# A minibinder at the tryptophan site of adenosylcobinamide kinase

A tryptophan on a strand of adenosylcobinamide kinase from Caryophanon offers a binder two kinds of chemistry: a broad aromatic face and a ring NH that can donate a hydrogen bond. Around it lie histidines on the strands, and a valine and glutamines on a neighboring helix. All structures and binding effects described here come from computation, not experiment.

Target sequence: MIFISGGVRSGKSAFAETCAQSLAERYQQPLIYAATAVAFDEEMQQRIQRHQYDRATHQWQTIEVPYHLQPLYDVDGIILLECVTTWVSNILYKYPTTWHDYIEQFKKLCLHKKETLIIVSNELLHEVPSKYAETEQYRQILGKLHQWLVQESDAAYACTFGHIHQWKGAPTCKDFC

Starting binder, 63 residues: SDDDDSYYLYATVTVNFNGEDYQVTSRIESEDGEFSDEDREEVARLVLAQAFLFHLMLQQGDQ

Predicted structure:
């Protein structure tokens, strides 16, 4: 499993897509984009649709998994899940009393898919509205999940504007992936 | 050119968290393989900042 962290406009999506394409070529596997975004207004829906269109022109199959991850179990390919921070937010909002079961299902997926899975996380969530009164709970859950993702990953990266850093993995060469 | 013939200057620091060691690495790129003292200072600042941010991210799960 590869874990990639970065903020808005960090280049994390481009780096994650490059890593996925390299794995797909190596393993002769299709590319799967696991989209966690939920369209809650028209502007967000148009933004999601534009991203889906762009990926389709690069031969990506898109699977929408805003809540349940079971569709990812049944597919073969290199899976790029973008992003876990959005997904945890979705779960806490929709399933505030059963979120722990969803976290366990996520971990099981990661352990099942292993080297064919790339997980993307957004490092900055400071603009989460205060109506999510469990903001401290969200941070604790996400923090523990990030620890687990680093521990279980084969490689972990951070993307900043113009730079890619390795947190975990084999010694570097020309490209981290 | 950038077709995988780039040269890199690497800096690595060890981050220990709960008895686990992580090798945090940053790099900067050059087309001709020449690196100045300013470049060495830059990659050192990048890796130290990244090690600090990584340690903070790991600590978030313990709070």
């Amino acid at each position: 499993m590869i874990f990639i962290s970065g903020g808005v406009r960090s280049g994390k999506s481009a780096f994650a897509e490059t890593c996925a394409q390299s794995l797909a070529e190596r393993y002769q596997q299709p590319l799967i984009y696991a989209a966690t975004a939920v369209a809650f207004d028209e502007e967000m829906q148009q933004r999601i649709q534009r991203h889906q269109y762009d990926r389709a022109t690069h031969q990506w199959q898109t699977i929408e998994v805003p809540y349940h991850l079971q569709p990812l179990y049944d597919v073969d390919g290199i899976i790029l899940l973008e992003c876990v921070t959005t997904w945890v937010s979705n779960i806490l909002y929709k399933y505030p009393t059963t979120w722990h079961d969803y976290i366990e299902q996520f971990k099981k997926l990661c352990l099942h898919k292993k080297e064919t899975l790339i997980i993307v996380s957004n490092e900055l969530l400071h603009e989460v509205p205060s109506k999510y009164a469990e903001t401290e709970q969200y941070r604790q859950i996400l923090g523990k999940l990030h620890q687990w993702l680093v521990q279980e990953s084969d490689a972990a990266y951070a993307c900043t504007f113009g730079h890619i850093h390795q947190w975990k993995g084999a010694p570097t060469c020309k490209d981290f992936c | 050119s950038d077709d995988d013939d780039s040269y890199y200057l690497y800096a690595t620091v060890t981050v220990n968290f709960n008895g686990e060691d992580y090798q945090v690495t940053s790099r900067i790129e050059s087309e001709d393989g020449e690196f100045s003292d300013e470049d060495r200072e830059e990659v050192a600042r990048l890796v130290l900042a990244q090690a600090f941010l990584f340690h903070l991210m790991l600590q978030q799960g313990d709070q």

The tryptophan is target W167. The binder's second strand pairs with the target through a backbone hydrogen bond from its T25 to target Q166, while its helix reaches across W167 to the target's helix. Each variant is compared with the parent, the best design up to that point.

## 1. Q50->I

Q50, on the binder's helix, rests against target H165 and hydrogen-bonds to W167. Isoleucine is predicted to weaken binding greatly, and the variant cannot be placed reliably on the target. A branched hydrocarbon cannot form the hydrogen bond, which may be part of the cost.

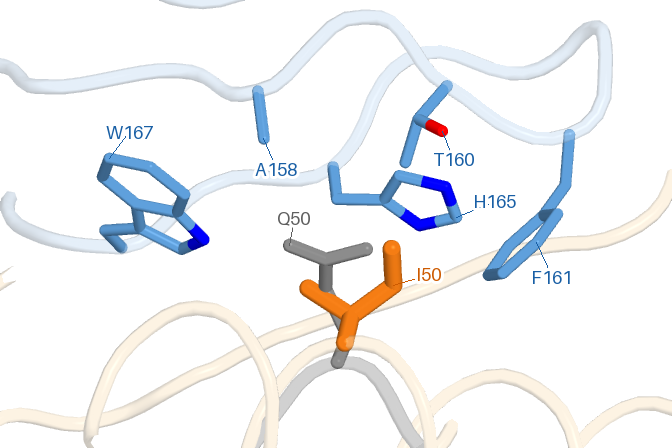
Q50->I near target H165 and W167, with the old side chain in gray, the new one in orange and target residues in blue. These views use one predicted model apiece and draw its polar contacts as dashes; some don't hold up in repeat predictions, and the text doesn't count them.

## 2. Y22->H

On the binder's second strand, Y22 lies against target V150. Histidine brings a large predicted loss and leaves the binding geometry uncertain. Its smaller, more polar ring probably covers the valine less well.

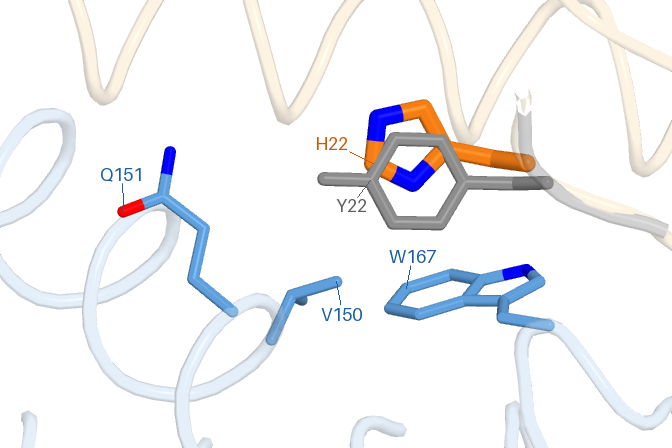
Y22->H, overlaid on the parent's pose, beside target V150, Q151 and W167.

## 3. Q23->D

The next binder residue, Q23, only grazes target Q166, W167 and K168. With aspartate, predicted binding is essentially unchanged, and the parent is kept. The contacts remain marginal, suggesting that the new charge is too remote from K168 to matter.

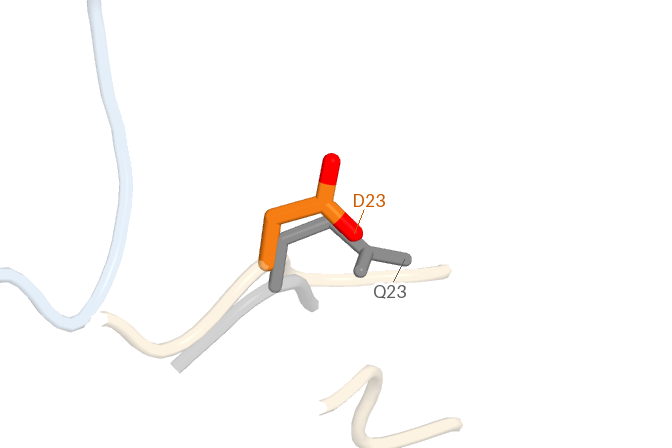
Q23->D, with no target residue close enough to be drawn.

## 4. G61->Q

G61, near the end of the binder's helix, brushes target G143, K144 and Q147. The glutamine variant comes out far behind in the prediction. No dependable arrangement of the complex emerges, perhaps because a full side chain crowds the place where the two helices meet.

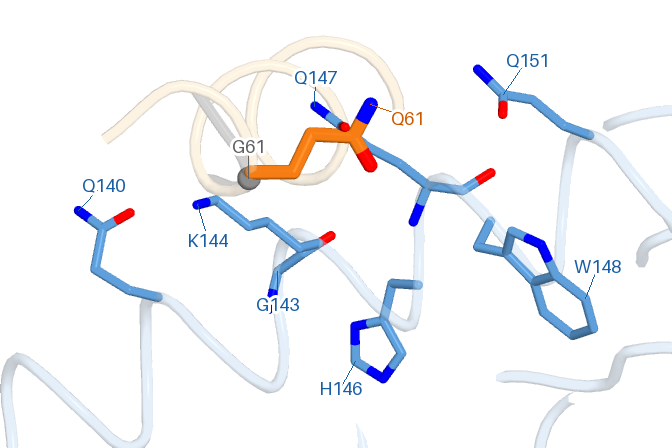
G61->Q, overlaid on the parent's pose, near target G143, K144 and Q147.

## 5. Q50->R

Arginine replaces the binder glutamine that touches target H165 and hydrogen-bonds to W167. The substitution is computed to be highly unfavorable, and the binder's position becomes uncertain. Arginine is long and charged, and its side chain cannot accept a hydrogen bond from the tryptophan NH, so it may be mismatched in both size and chemistry.

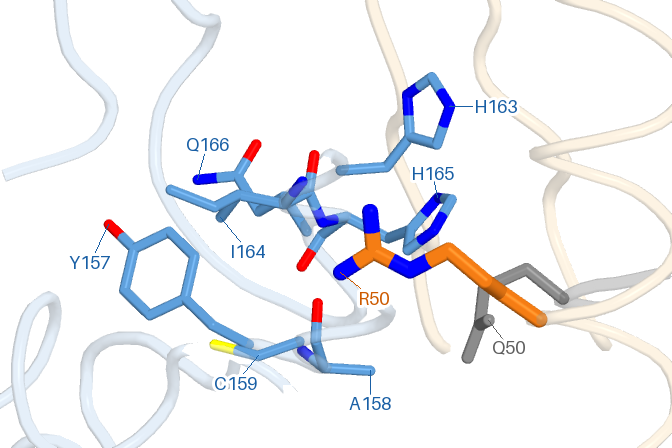
Q50->R, overlaid on the parent's pose, near target A158, H163 and H165.

## 6. N16->R

N16, on the binder's first strand, has no persistent contact with the target. Arginine is predicted to strengthen binding, and this variant becomes the parent. R16 makes no lasting contact either, while binder Q60 loses its hydrogen bond to the backbone of target R139 and its contact with G143. The contacts do not explain the gain.

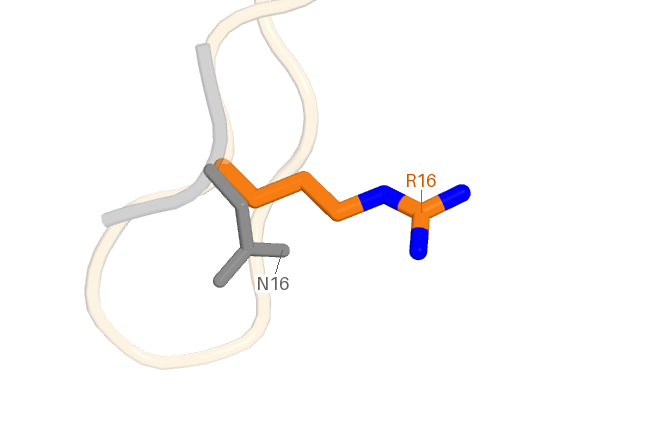
N16->R, with no target residue near enough to be shown.

## 7. R27->I

R27, on the binder's second strand, leans on F176 in a target loop. Predicted binding is weaker with isoleucine. I27 touches target C173 instead, and binder L46 gains contact with target H165. These additions apparently do not make up for losing arginine's fit against the aromatic ring.

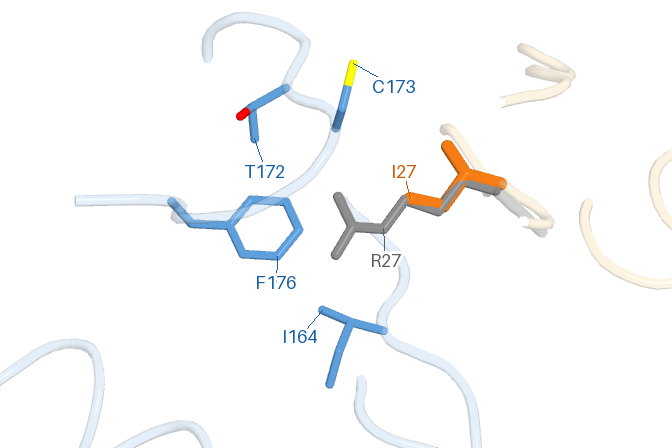
R27->I near target I164, T172, C173 and F176.

## 8. Y22->S

In the current parent, binder Y22 contacts both V150 and K168 of the target. Serine produces a large predicted loss, with no well-defined complex. It retains a hydroxyl but lacks the ring, which probably supplies the reach and surface needed to meet both residues.

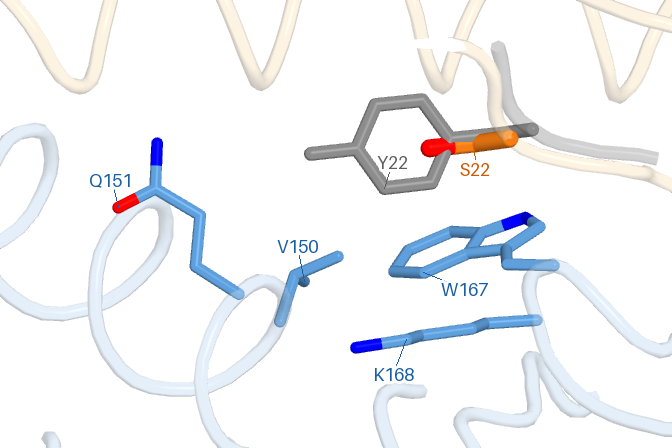
Y22->S, overlaid on the parent's pose, beside target V150, W167 and K168.

## 9. F54->L

F54 projects from the binder's helix onto target V150 and W167. Leucine comes out ahead in the prediction and is carried forward with R16. L54 keeps the tryptophan contact, while binder L58 takes over at V150. The smaller side chain may let the helix settle more comfortably on this hydrophobic patch.

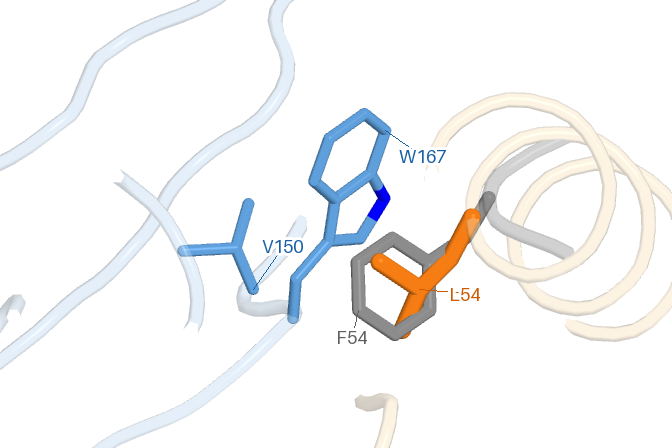
F54->L beside target V150 and W167.

## 10. L53->Q

The adjacent binder residue, L53, makes only glancing contact with target W167. Glutamine is computed to be favorable and joins R16 and L54 in the parent. Its contact is just as slight, so the interface offers no clear explanation. A polar side chain may simply suit this peripheral position better.

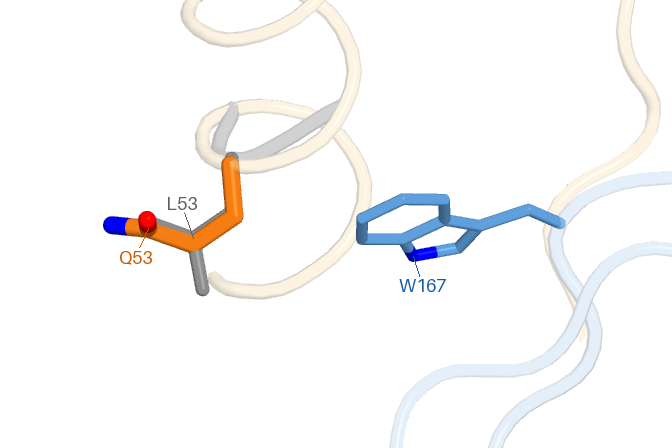
L53->Q near target W167.

## 11. Q50->M

Binder Q50 still lies against target H165 and hydrogen-bonds to W167. With methionine, predicted binding is much weaker. M50 touches target T160 and H165, but the hydrogen bond is gone. As with isoleucine, nonpolar surface seems a poor exchange for that bond.

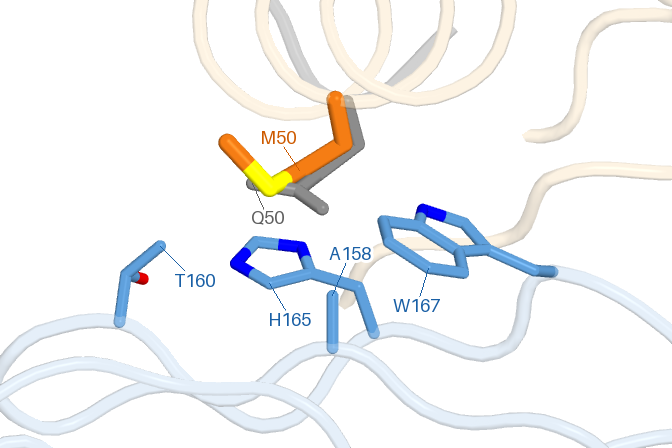
Q50->M among target A158, T160, H165 and W167.

## 12. R27->E

Glutamate reverses the charge of binder R27, which rests on target F176. The result is a predicted loss. E27 forms a salt bridge with target K174 but leaves the phenylalanine. Both substitutions at this position give up F176, suggesting that this contact is worth more than the ones replacing it.

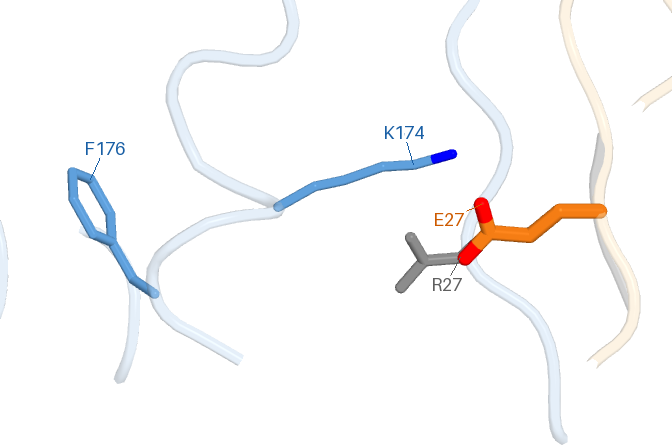
R27->E beside target K174 and F176.

## 13. Q60->R

In this parent, Q60 of the binder's helix is again in contact with target G143. Arginine comes out about level in the prediction and is not adopted. It only skims target L124, L125 and G143, so close packing here appears to contribute little.

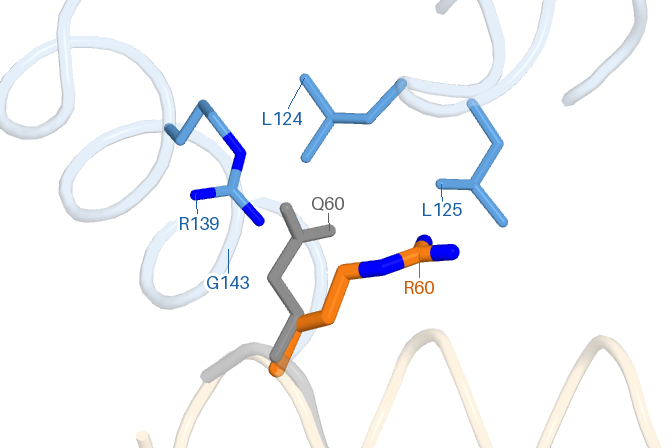
Q60->R near target L124, L125, R139 and G143.

## 14. Q50->N

Asparagine shortens binder Q50, the partner of target H165 and W167, by one methylene group. The substitution is predicted to weaken binding sharply. Yet N50 keeps both the histidine contact and the hydrogen bond to the tryptophan, so the contacts do not account for the loss. The shorter amide may make them only in a less favorable geometry.

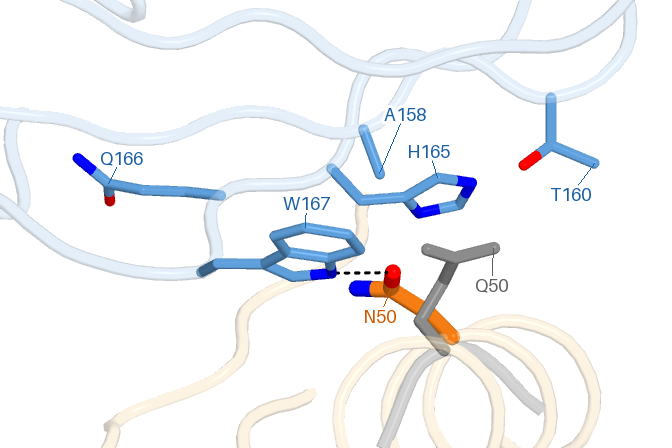
Q50->N near target T160, H165, Q166 and W167.

## 15. V24->Y

V24, on the binder's second strand, sits against target W167. The tyrosine variant falls far behind in the prediction and has no trustworthy placement. Its bulky ring probably overfills the space beside the tryptophan and could disturb the neighboring strand pairing.

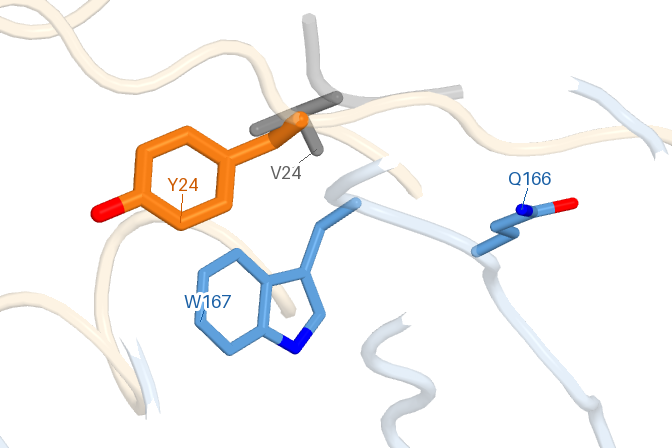
V24->Y beside target Q166 and W167.

## 16. Q50->S

Serine puts a short, hydroxyl-bearing side chain where binder Q50 meets target H165 and W167. Predicted binding stays about the same, and the parent keeps glutamine. S50 preserves both the histidine contact and the hydrogen bond. Taken with asparagine, this suggests that the exact fit of the polar group matters more than side-chain length alone.

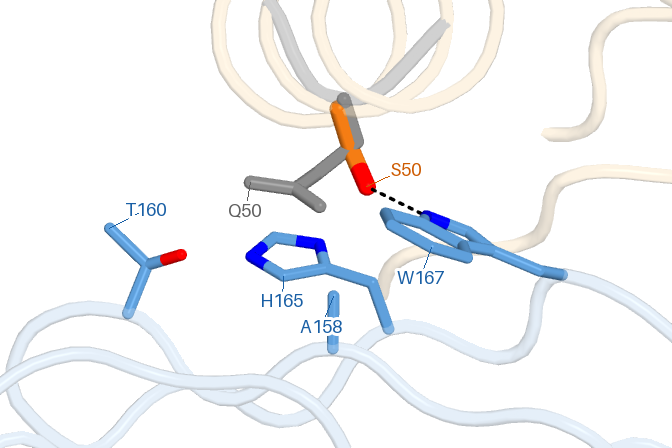
Q50->S among target A158, T160, H165 and W167.

## 17. Y22->G

Glycine removes the side chain with which binder Y22 touches target V150 and K168. The change is computed to be strongly unfavorable, and the mode of binding is left unresolved. Loss of the tyrosine's packing is again the likely cause, and glycine may also loosen the strand.

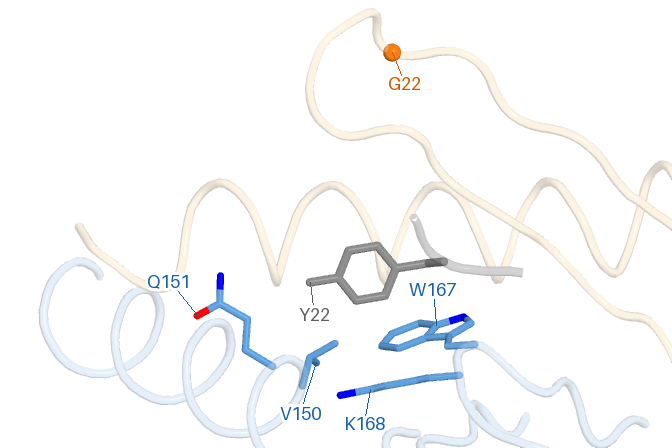
Y22->G, overlaid on the parent's pose, near target V150, W167 and K168.

## The final design

The best design is variant 10, which carries N16->R/L53->Q/F54->L. Its predicted binding is much stronger than that of the starting binder, and its interface is modelled with confidence.

Final sequence: SDDDDSYYLYATVTVRFNGEDYQVTSRIESEDGEFSDEDREEVARLVLAQAFQLHLMLQQGDQ

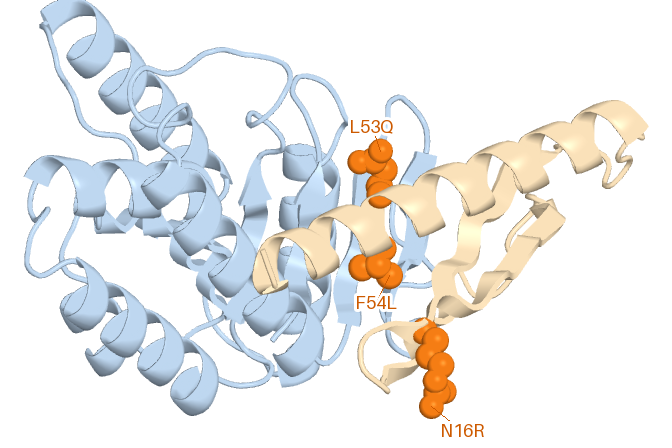
The final complex, with the target in pale blue, the binder in pale orange and the side chains of N16->R/L53->Q/F54->L as orange spheres.

## What the target asks of a binder

The predictions favor a strand and a helix that together surround target W167. On the strand, binder T25 pairs with the backbone of target Q166, and binder S26 hydrogen-bonds to target H165. Along the helix, binder L46 meets target H163 and H165, and binder M57 meets target F3, H146 and W167. Binder L58 covers target V150 and, with binder D62, hydrogen-bonds to target Q147. These positions are not varied, so their preferences remain untested.

Against the tryptophan, the predictions favor aliphatic side chains of modest size: valine over tyrosine at binder position 24, and leucine over phenylalanine at 54. Position 50 does best with a neutral hydrogen-bonding partner of suitable shape, either glutamine or serine. On the flanks, binder Y22 is preferred against target V150 and K168, and binder R27 against target F176. Binder R16 and Q53 also bring predicted gains, despite making little or no contact.

The predictions argue against shrinking binder Y22, adding bulk at V24 or G61, trading the aromatic contact of R27 for other loop contacts, and placing isoleucine, methionine, arginine or even the closely related asparagine at position 50.